# Substitutions in a minibinder against a DUF427 domain-containing protein

The target was a DUF427 domain-containing protein from Nisaea.

Target sequence: MFDQVLVARIGDTEIARAAERETLTIEGSVYFPPETVNFELLRESEMRTRCPWRGEALYYDVLDQDRIVTNAAWSYPRPTKKAARIRNFVSFWKEVIVSPL

Starting binder sequence: SEYEPIDEYIRKVLNDENLSVDDIVEEFKNLLKGKPPDVITHFIKNLLPVGVELGKYSSKTVAKMAQELLDEFKDSIFEESVKELKKLIKKLQ

Predicted complex (target, then binder):
């Protein structure tokens, strides 16, 4: 179908960019393939959460010039078998806005 | 279809003969605390049809459980998700 480009931004700073067909959208959260994410703008935090249907979520702080938005991104490096397709994909919320290009 | 283990988890907790309604809500709050927005939204959305289909609790009681979770987590999910969940819960009341 048509192949829209999705971009994750904080202010004017682009964090991730991918063709929509390369992303997964789950309950309003857009999951970006890890190769499309600028990890230089992410700092792994110590926060972890675990749920029985996805596994353990690993969190990142998002770095925007002079500010840090804590735990504004997450991924599942070791998802459950049922959730295997989101392995290492990164999703965002809070001040990180995902929108079409 | 893609998150079937969530349905199994919900059924397990709702069927636990040792848990009151209040115990169940507290269990779900503890599970959802700190979780990503889509996990919280997805859980509450699935609680409704799974709880009603199970038939152990009335649809009014299932809606009350979901409402208590929504009240707890409304600031932890997207605004549009809050609006959608309110509509779904209202249908069961």
């Amino acid at each position: 179908m048509f192949d829209q480009v999705l971009v994750a931004r904080i202010g004017d700073t682009e964090i991730a960019r991918a063709a929509e067909r390369e992303t997964l959208t789950i309950e309003g959260s857009v999951y970006f393939p890890p190769e499309t994410v600028n990890f230089e703008l992410l700092r792994e935090s110590e926060m972890r959460t675990r749920c029985p249907w996805r596994g353990e979520a690993l969190y990142y702080d998002v770095l925007d010039q002079d500010r840090i938005v804590t735990n504004a991104a997450w991924s599942y490096p070791r998802p459950t078998k049922k959730a295997a397709r989101i392995r290492n994909f990164v999703s965002f919320w809070k001040e990180v806005i995902v929108s079409p290009l | 279809s893609e998150y079937e283990p969530i349905d199994e988890y919900i059924r397990k907790v709702l069927n636990d003969e040792n848990l009151s309604v209040d115990d169940i809500v507290e269990e779900f709050k503890n599970l959802l605390k700190g979780k990503p927005p889509d996990v919280i939204t997805h859980f509450i959305k699935n609680l409704l049809p799974v709880g009603v289909e199970l038939g152990k609790y009335s649809s009014k009681t299932v809606a009350k459980m979901a409402q208590e979770l929504l009240d707890e987590f409304k600031d932890s999910i997207f605004e549009e998700s809050v609006k959608e969940l309110k509509k779904l819960i209202k249908k069961l009341q």

Every structure, and every gain or loss described here, was computed rather than measured.

## Round 1: I6R, G34I and P36F

With I6R, G34I and P36F, predicted affinity decreased sharply. In the starting binder, I6 in helix 1 lay against target W53. In a loop, binder G34 made a backbone hydrogen bond to target Y59, and P36 rested on target Y59 and W74. The variant could not be placed reliably, and no single substitution could be blamed.

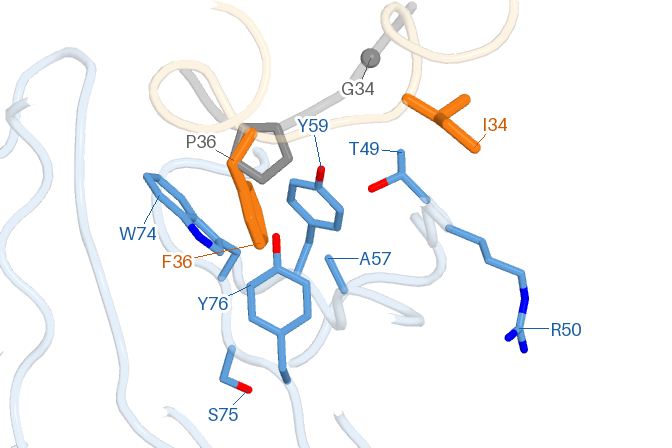
P36F and G34I overlaid on the earlier pose near target Y59 and W74, with old side chains gray, new ones orange and target residues blue. Dashes in these pictures mark polar contacts in a single prediction; the text counts only contacts that most of the models share.

## Round 2: P36Y

P36Y alone came out far behind the starting design in the prediction. No dependable binding mode emerged. Proline is compact and restrains the backbone, so tyrosine may have crowded target Y59 and W74 or loosened the loop leading into binder helix 3.

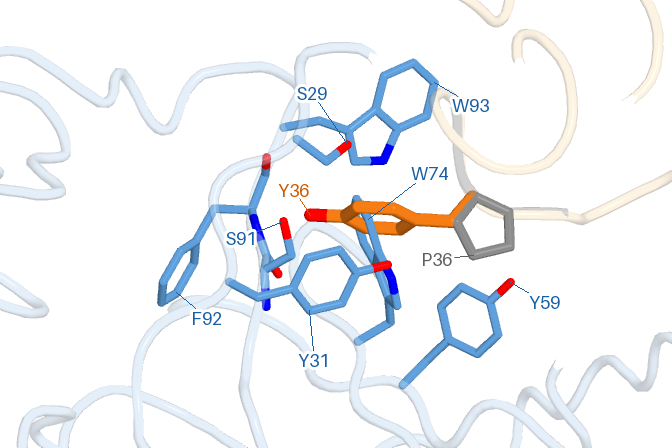
P36Y overlaid on the earlier pose, with target Y59, W74 and W93.

## Round 3: E4A, D38M and F43Y

Combining E4A, D38M and F43Y greatly decreased predicted affinity. Binder E4 in helix 1 had only grazed target K82, and F43 in helix 3 had touched target W53. Binder D38, in helix 3 too, had formed a hydrogen bond to target Y31 and a salt bridge to R54. Losing its carboxylate was a plausible cause, though the variant gave no trustworthy complex to inspect.

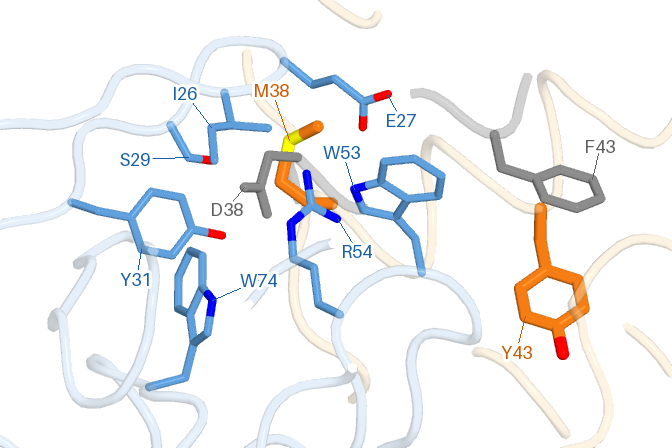
D38M and F43Y with target Y31, W53 and R54.

## Round 4: K35E, P37M and D38Q

The prediction put K35E, P37M and D38Q far behind the start. The binder's loop residue K35 had run along target T49, R50 and C51, hydrogen-bonding to the R50 backbone, while P37 in helix 3 had met target W74 and W93. The variant's position was unresolved. Reversing a charge, replacing proline and neutralizing D38 could each have contributed.

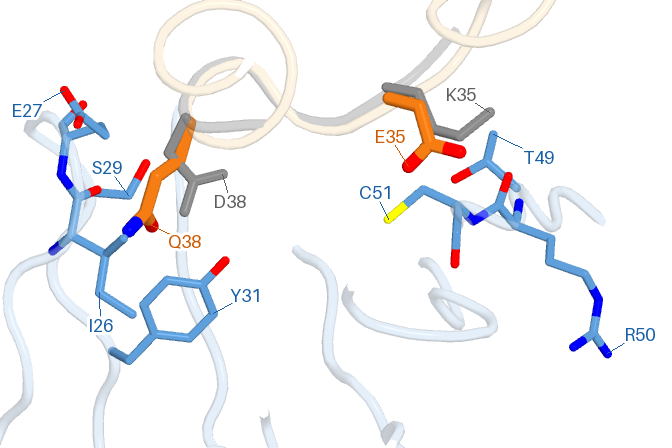
D38Q and K35E superimposed on the earlier pose, near target Y31, T49 and R50.

## Round 5: E2K, P36Y and I77W

A large decrease in predicted affinity followed E2K, P36Y and I77W. Near the binder's N-terminus, E2 had formed a salt bridge with target R85, which lysine would be expected to repel. The binder's loop residue I77 had merely brushed target W93. No reliable complex was obtained, but P36Y alone had already been enough for a large loss.

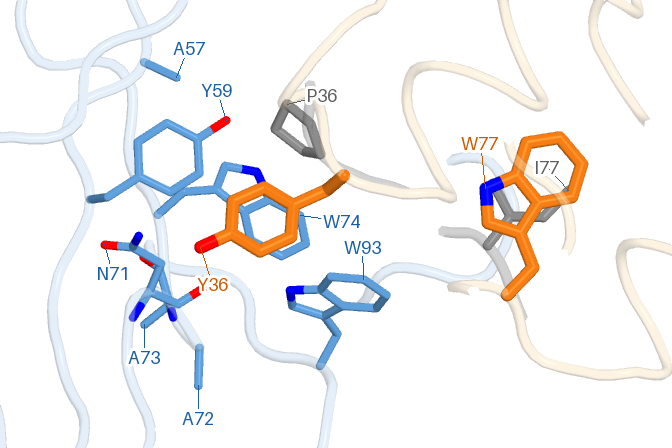
P36Y and I77W laid over the earlier pose, beside target Y59, W74 and W93.

## Round 6: I6F, T41R and F78K

The variant with I6F, T41R and F78K came out far behind in the prediction, leaving the start as the best design so far. Binder I6 had contacted target W53, T41 in helix 3 had met target E27, and F78 in a loop had leaned on target W93. Arginine might have paired with E27, but without a credible placement the effects could not be separated.

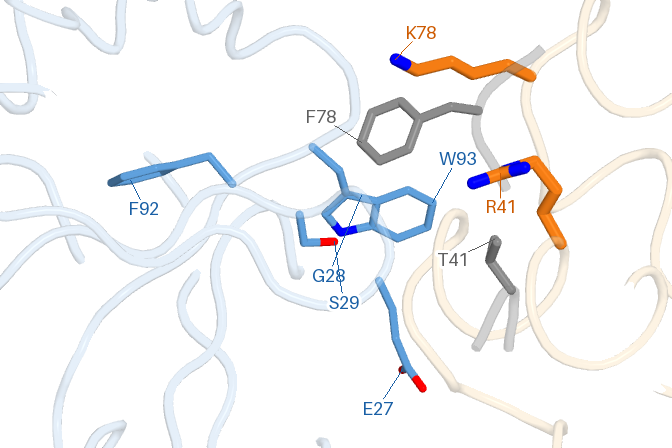
F78K and T41R with target E27 and W93.

## Round 7: F43Y

F43Y alone greatly increased predicted affinity and was carried forward. The ring's contact shifted from target W53 to P52. Binder H42 gained a hydrogen bond to target R54, while binder K35 and V39 lost contact with target C51 and W53, respectively.

Tyrosine keeps the aromatic ring and adds a hydroxyl, which may suit a target loop offering both nonpolar surface and backbone polar groups, although Y43 made no hydrogen bond to the target in this model. The result suggested that the loss in round 3 arose from the accompanying substitutions.

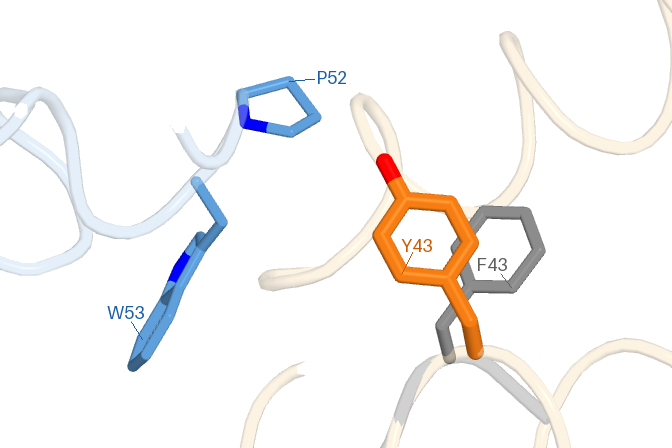
F43Y beside target P52 and W53.

## Round 8: P36L, V39W and S76V

Adding P36L, V39W and S76V to the F43Y design decreased predicted affinity steeply. Binder V39 in helix 3 had fitted against target C51 and R54, whereas S76 in helix 4 scarcely reached target W93. The variant had no convincing placement. Tryptophan may have been too bulky, and the proline against target Y59 and W74 was again missing.

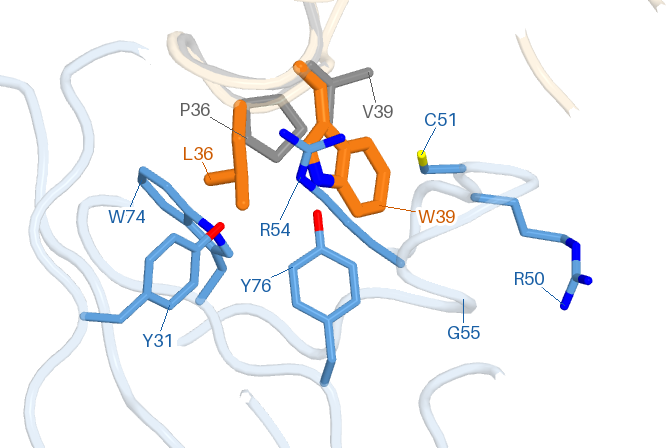
V39W and P36L overlaid on the earlier pose, with target C51, R54 and W74.

## Round 9: P5L, I6L and H42S

Together, P5L, I6L and H42S came out ahead of the F43Y design in the prediction, and all were kept in the best design so far. In binder helix 1, P5 had touched target P52, whereas L5 reached target T80 and K82. Binder L6 preserved the contact with target W53. In helix 3, S42 touched W53 too, giving up histidine's contact with target E27 and hydrogen bond to R54.

Binder E4 gained a salt bridge to target K82, Y9 met target P52, and L31 replaced V39 against target C51. Helix 1 may have settled more favorably, though this round credited no substitution individually.

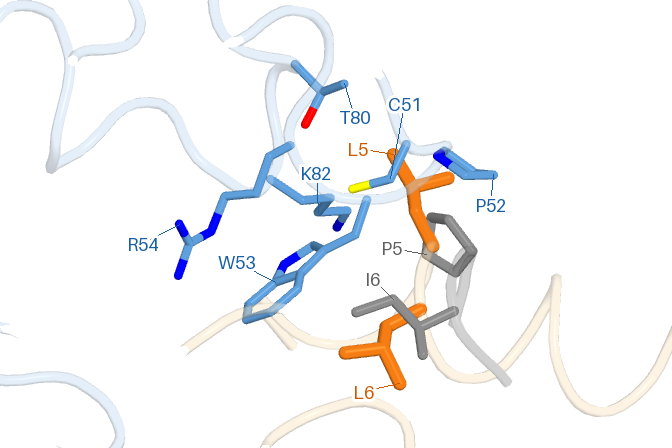
P5L and I6L with target P52, W53, T80 and K82.

## Round 10: L6I

The reversion L6I caused a large decrease in predicted affinity. Leucine had lain against target W53, but isoleucine found no lasting contact. Binder Y3 also lost W53, while E2 and L5 moved against it. Binder E2 gave up its backbone hydrogen bond to W53 and switched its salt bridge from target R85 to R54. In this background, branching next to the backbone apparently fitted less well than leucine's shape.

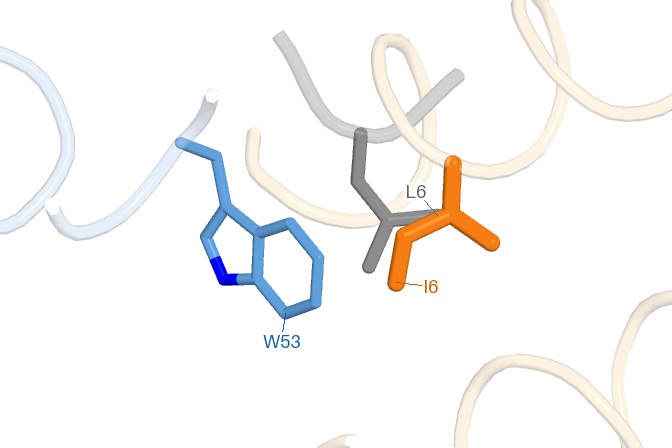
L6I beside target W53.

## Round 11: D38Y

D38Y fell far behind the round 9 design in the prediction. The binder's aspartate had nestled against target I26, S29 and Y31, with hydrogen bonds to S29 and Y31 and a salt bridge to R54. The variant could not be positioned with confidence, probably because a large neutral ring could not reproduce this polar network.

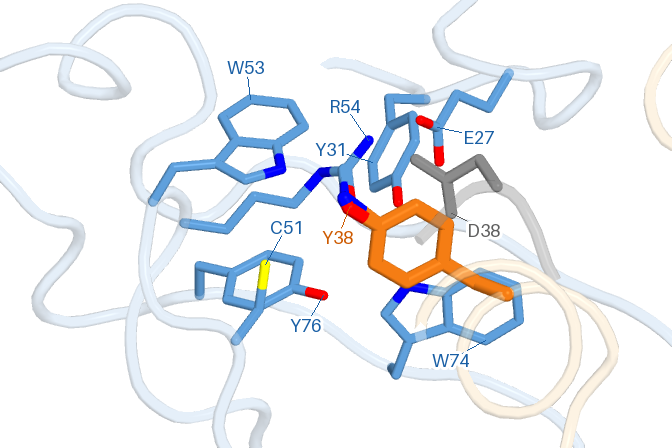
D38Y with target Y31, R54 and W74.

## Round 12: E2Y

Predicted affinity decreased greatly with E2Y. Binder E2 had supplied a backbone hydrogen bond to target W53 and a salt bridge to R85. The variant's binding mode was uncertain, but tyrosine retains the backbone groups, so the lost charge or added bulk was the likelier cause.

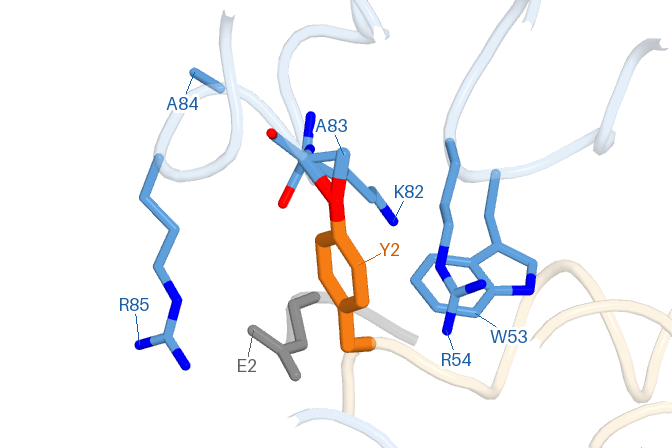
E2Y near target W53 and R85.

## Round 13: L31F, Y43F and I77M

L31F, Y43F and I77M came out behind the best design so far in the prediction. In binder helix 2, F31 touched target P52 and W53 instead of C51, while M77 remained at the margin of target W93. Binder F43 still met W53 but lacked tyrosine's contact with C51 and the hydrogen bond it now made to the W53 backbone. Binder E2, Y3 and L5 shifted as in round 10. The missing hydroxyl plausibly contributed, consistent with round 7.

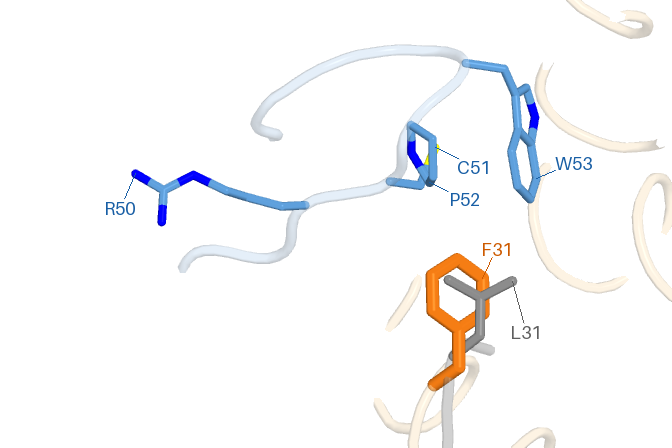
L31F beside target C51, P52 and W53.

## Round 14: Y3A, L6F and Y43V

With Y3A, L6F and Y43V, predicted affinity decreased. In binder helix 1, alanine lost the contact Y3 had made with target W53. Binder F6 and V43 both reached W53, but valine neither hydrogen-bonded to it nor touched target C51. Binder E2 again exchanged target R85 for R54, and L5 left target T80 for W53. Simply touching the tryptophan seemed insufficient.

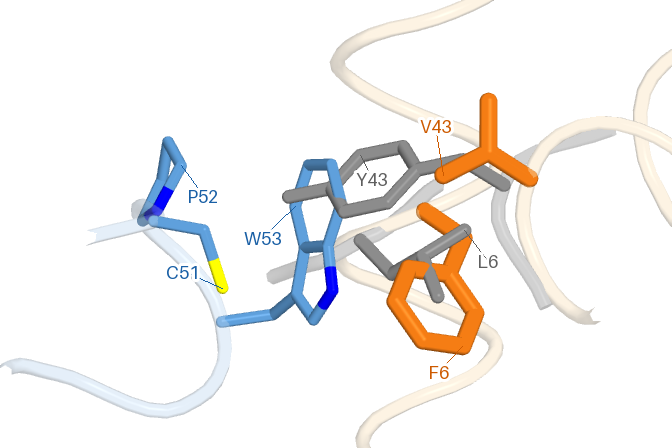
Y43V and L6F with target C51, P52 and W53.

## Round 15: D38M

On its own, D38M came out far behind the best design so far in the prediction. No reliable arrangement of the complex emerged. Methionine is flexible, but cannot replace aspartate's hydrogen bonds to target S29 and Y31 or its salt bridge to R54. As with D38Y, the result pointed to a need for a small charged group.

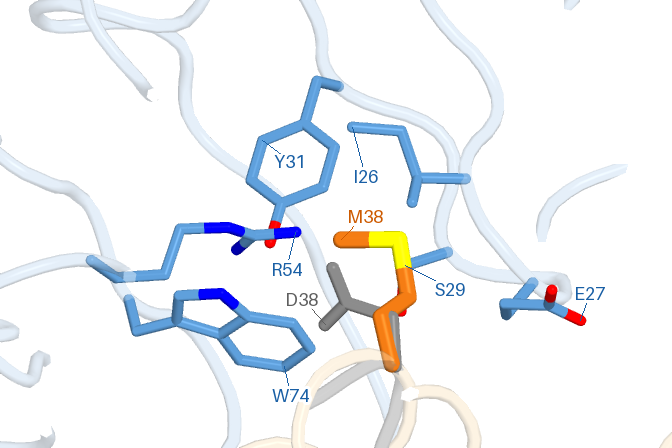
D38M superimposed on the earlier pose, near target S29, Y31 and R54.

## Round 16: L5Y

L5Y sharply decreased predicted affinity. Tyrosine kept leucine's contact with target K82 but traded T80 for P52 and W53. Binder E2 also came to rest on W53, and binder L31 lost target C51. The ring may have displaced neighboring residues, though the contacts did not clearly explain so large a loss.

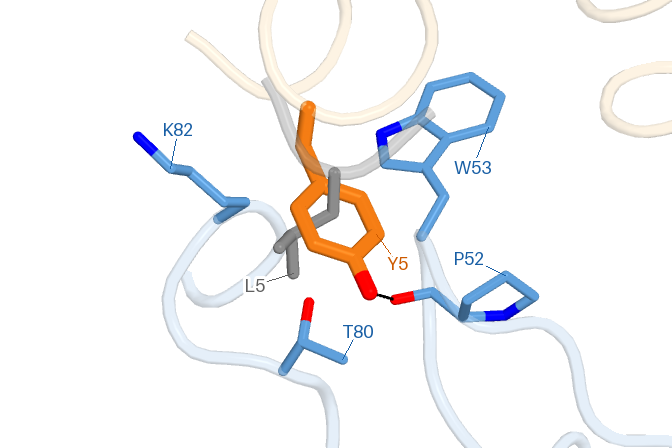
L5Y with target P52, W53, T80 and K82.

## The final design: P5L, I6L, H42S and F43Y

The round 9 design ranked best overall. It came out far ahead of the start in the prediction, with a confidently modelled interface.

Final binder sequence: SEYELLDEYIRKVLNDENLSVDDIVEEFKNLLKGKPPDVITSYIKNLLPVGVELGKYSSKTVAKMAQELLDEFKDSIFEESVKELKKLIKKLQ

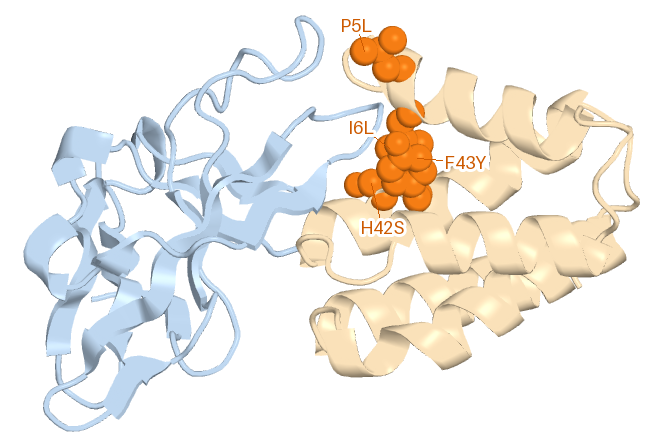
The whole final complex, with the target pale blue, the binder pale orange and side chains that differ from the start as orange spheres.

## What this target wants from a binder

The predictions favored a binder that surrounded the target loop from C51 to R54. Tyrosine at binder position 43 combined ring packing with a hydrogen bond to the target W53 backbone. Leucine was preferred to isoleucine at position 6, where it joined binder Y3 against W53, and to tyrosine at position 5, beside target T80 and K82. Serine at position 42 was accommodated but never tested alone.

They also favored acidic side chains facing the target's arginines: binder E2 opposite R85, and binder D38 opposite R54, with hydrogen bonds to target S29 and Y31. The binder's compact P36 and P37 covered the target's aromatic patch of Y59, W74 and W93, with the evidence clearest for P36.

On these predictions, the changes to avoid were larger residues at binder position 36, neutral ones at 38, tyrosine at 2 or 5, isoleucine at 6 in the final background, and removal of the hydroxyl at 43.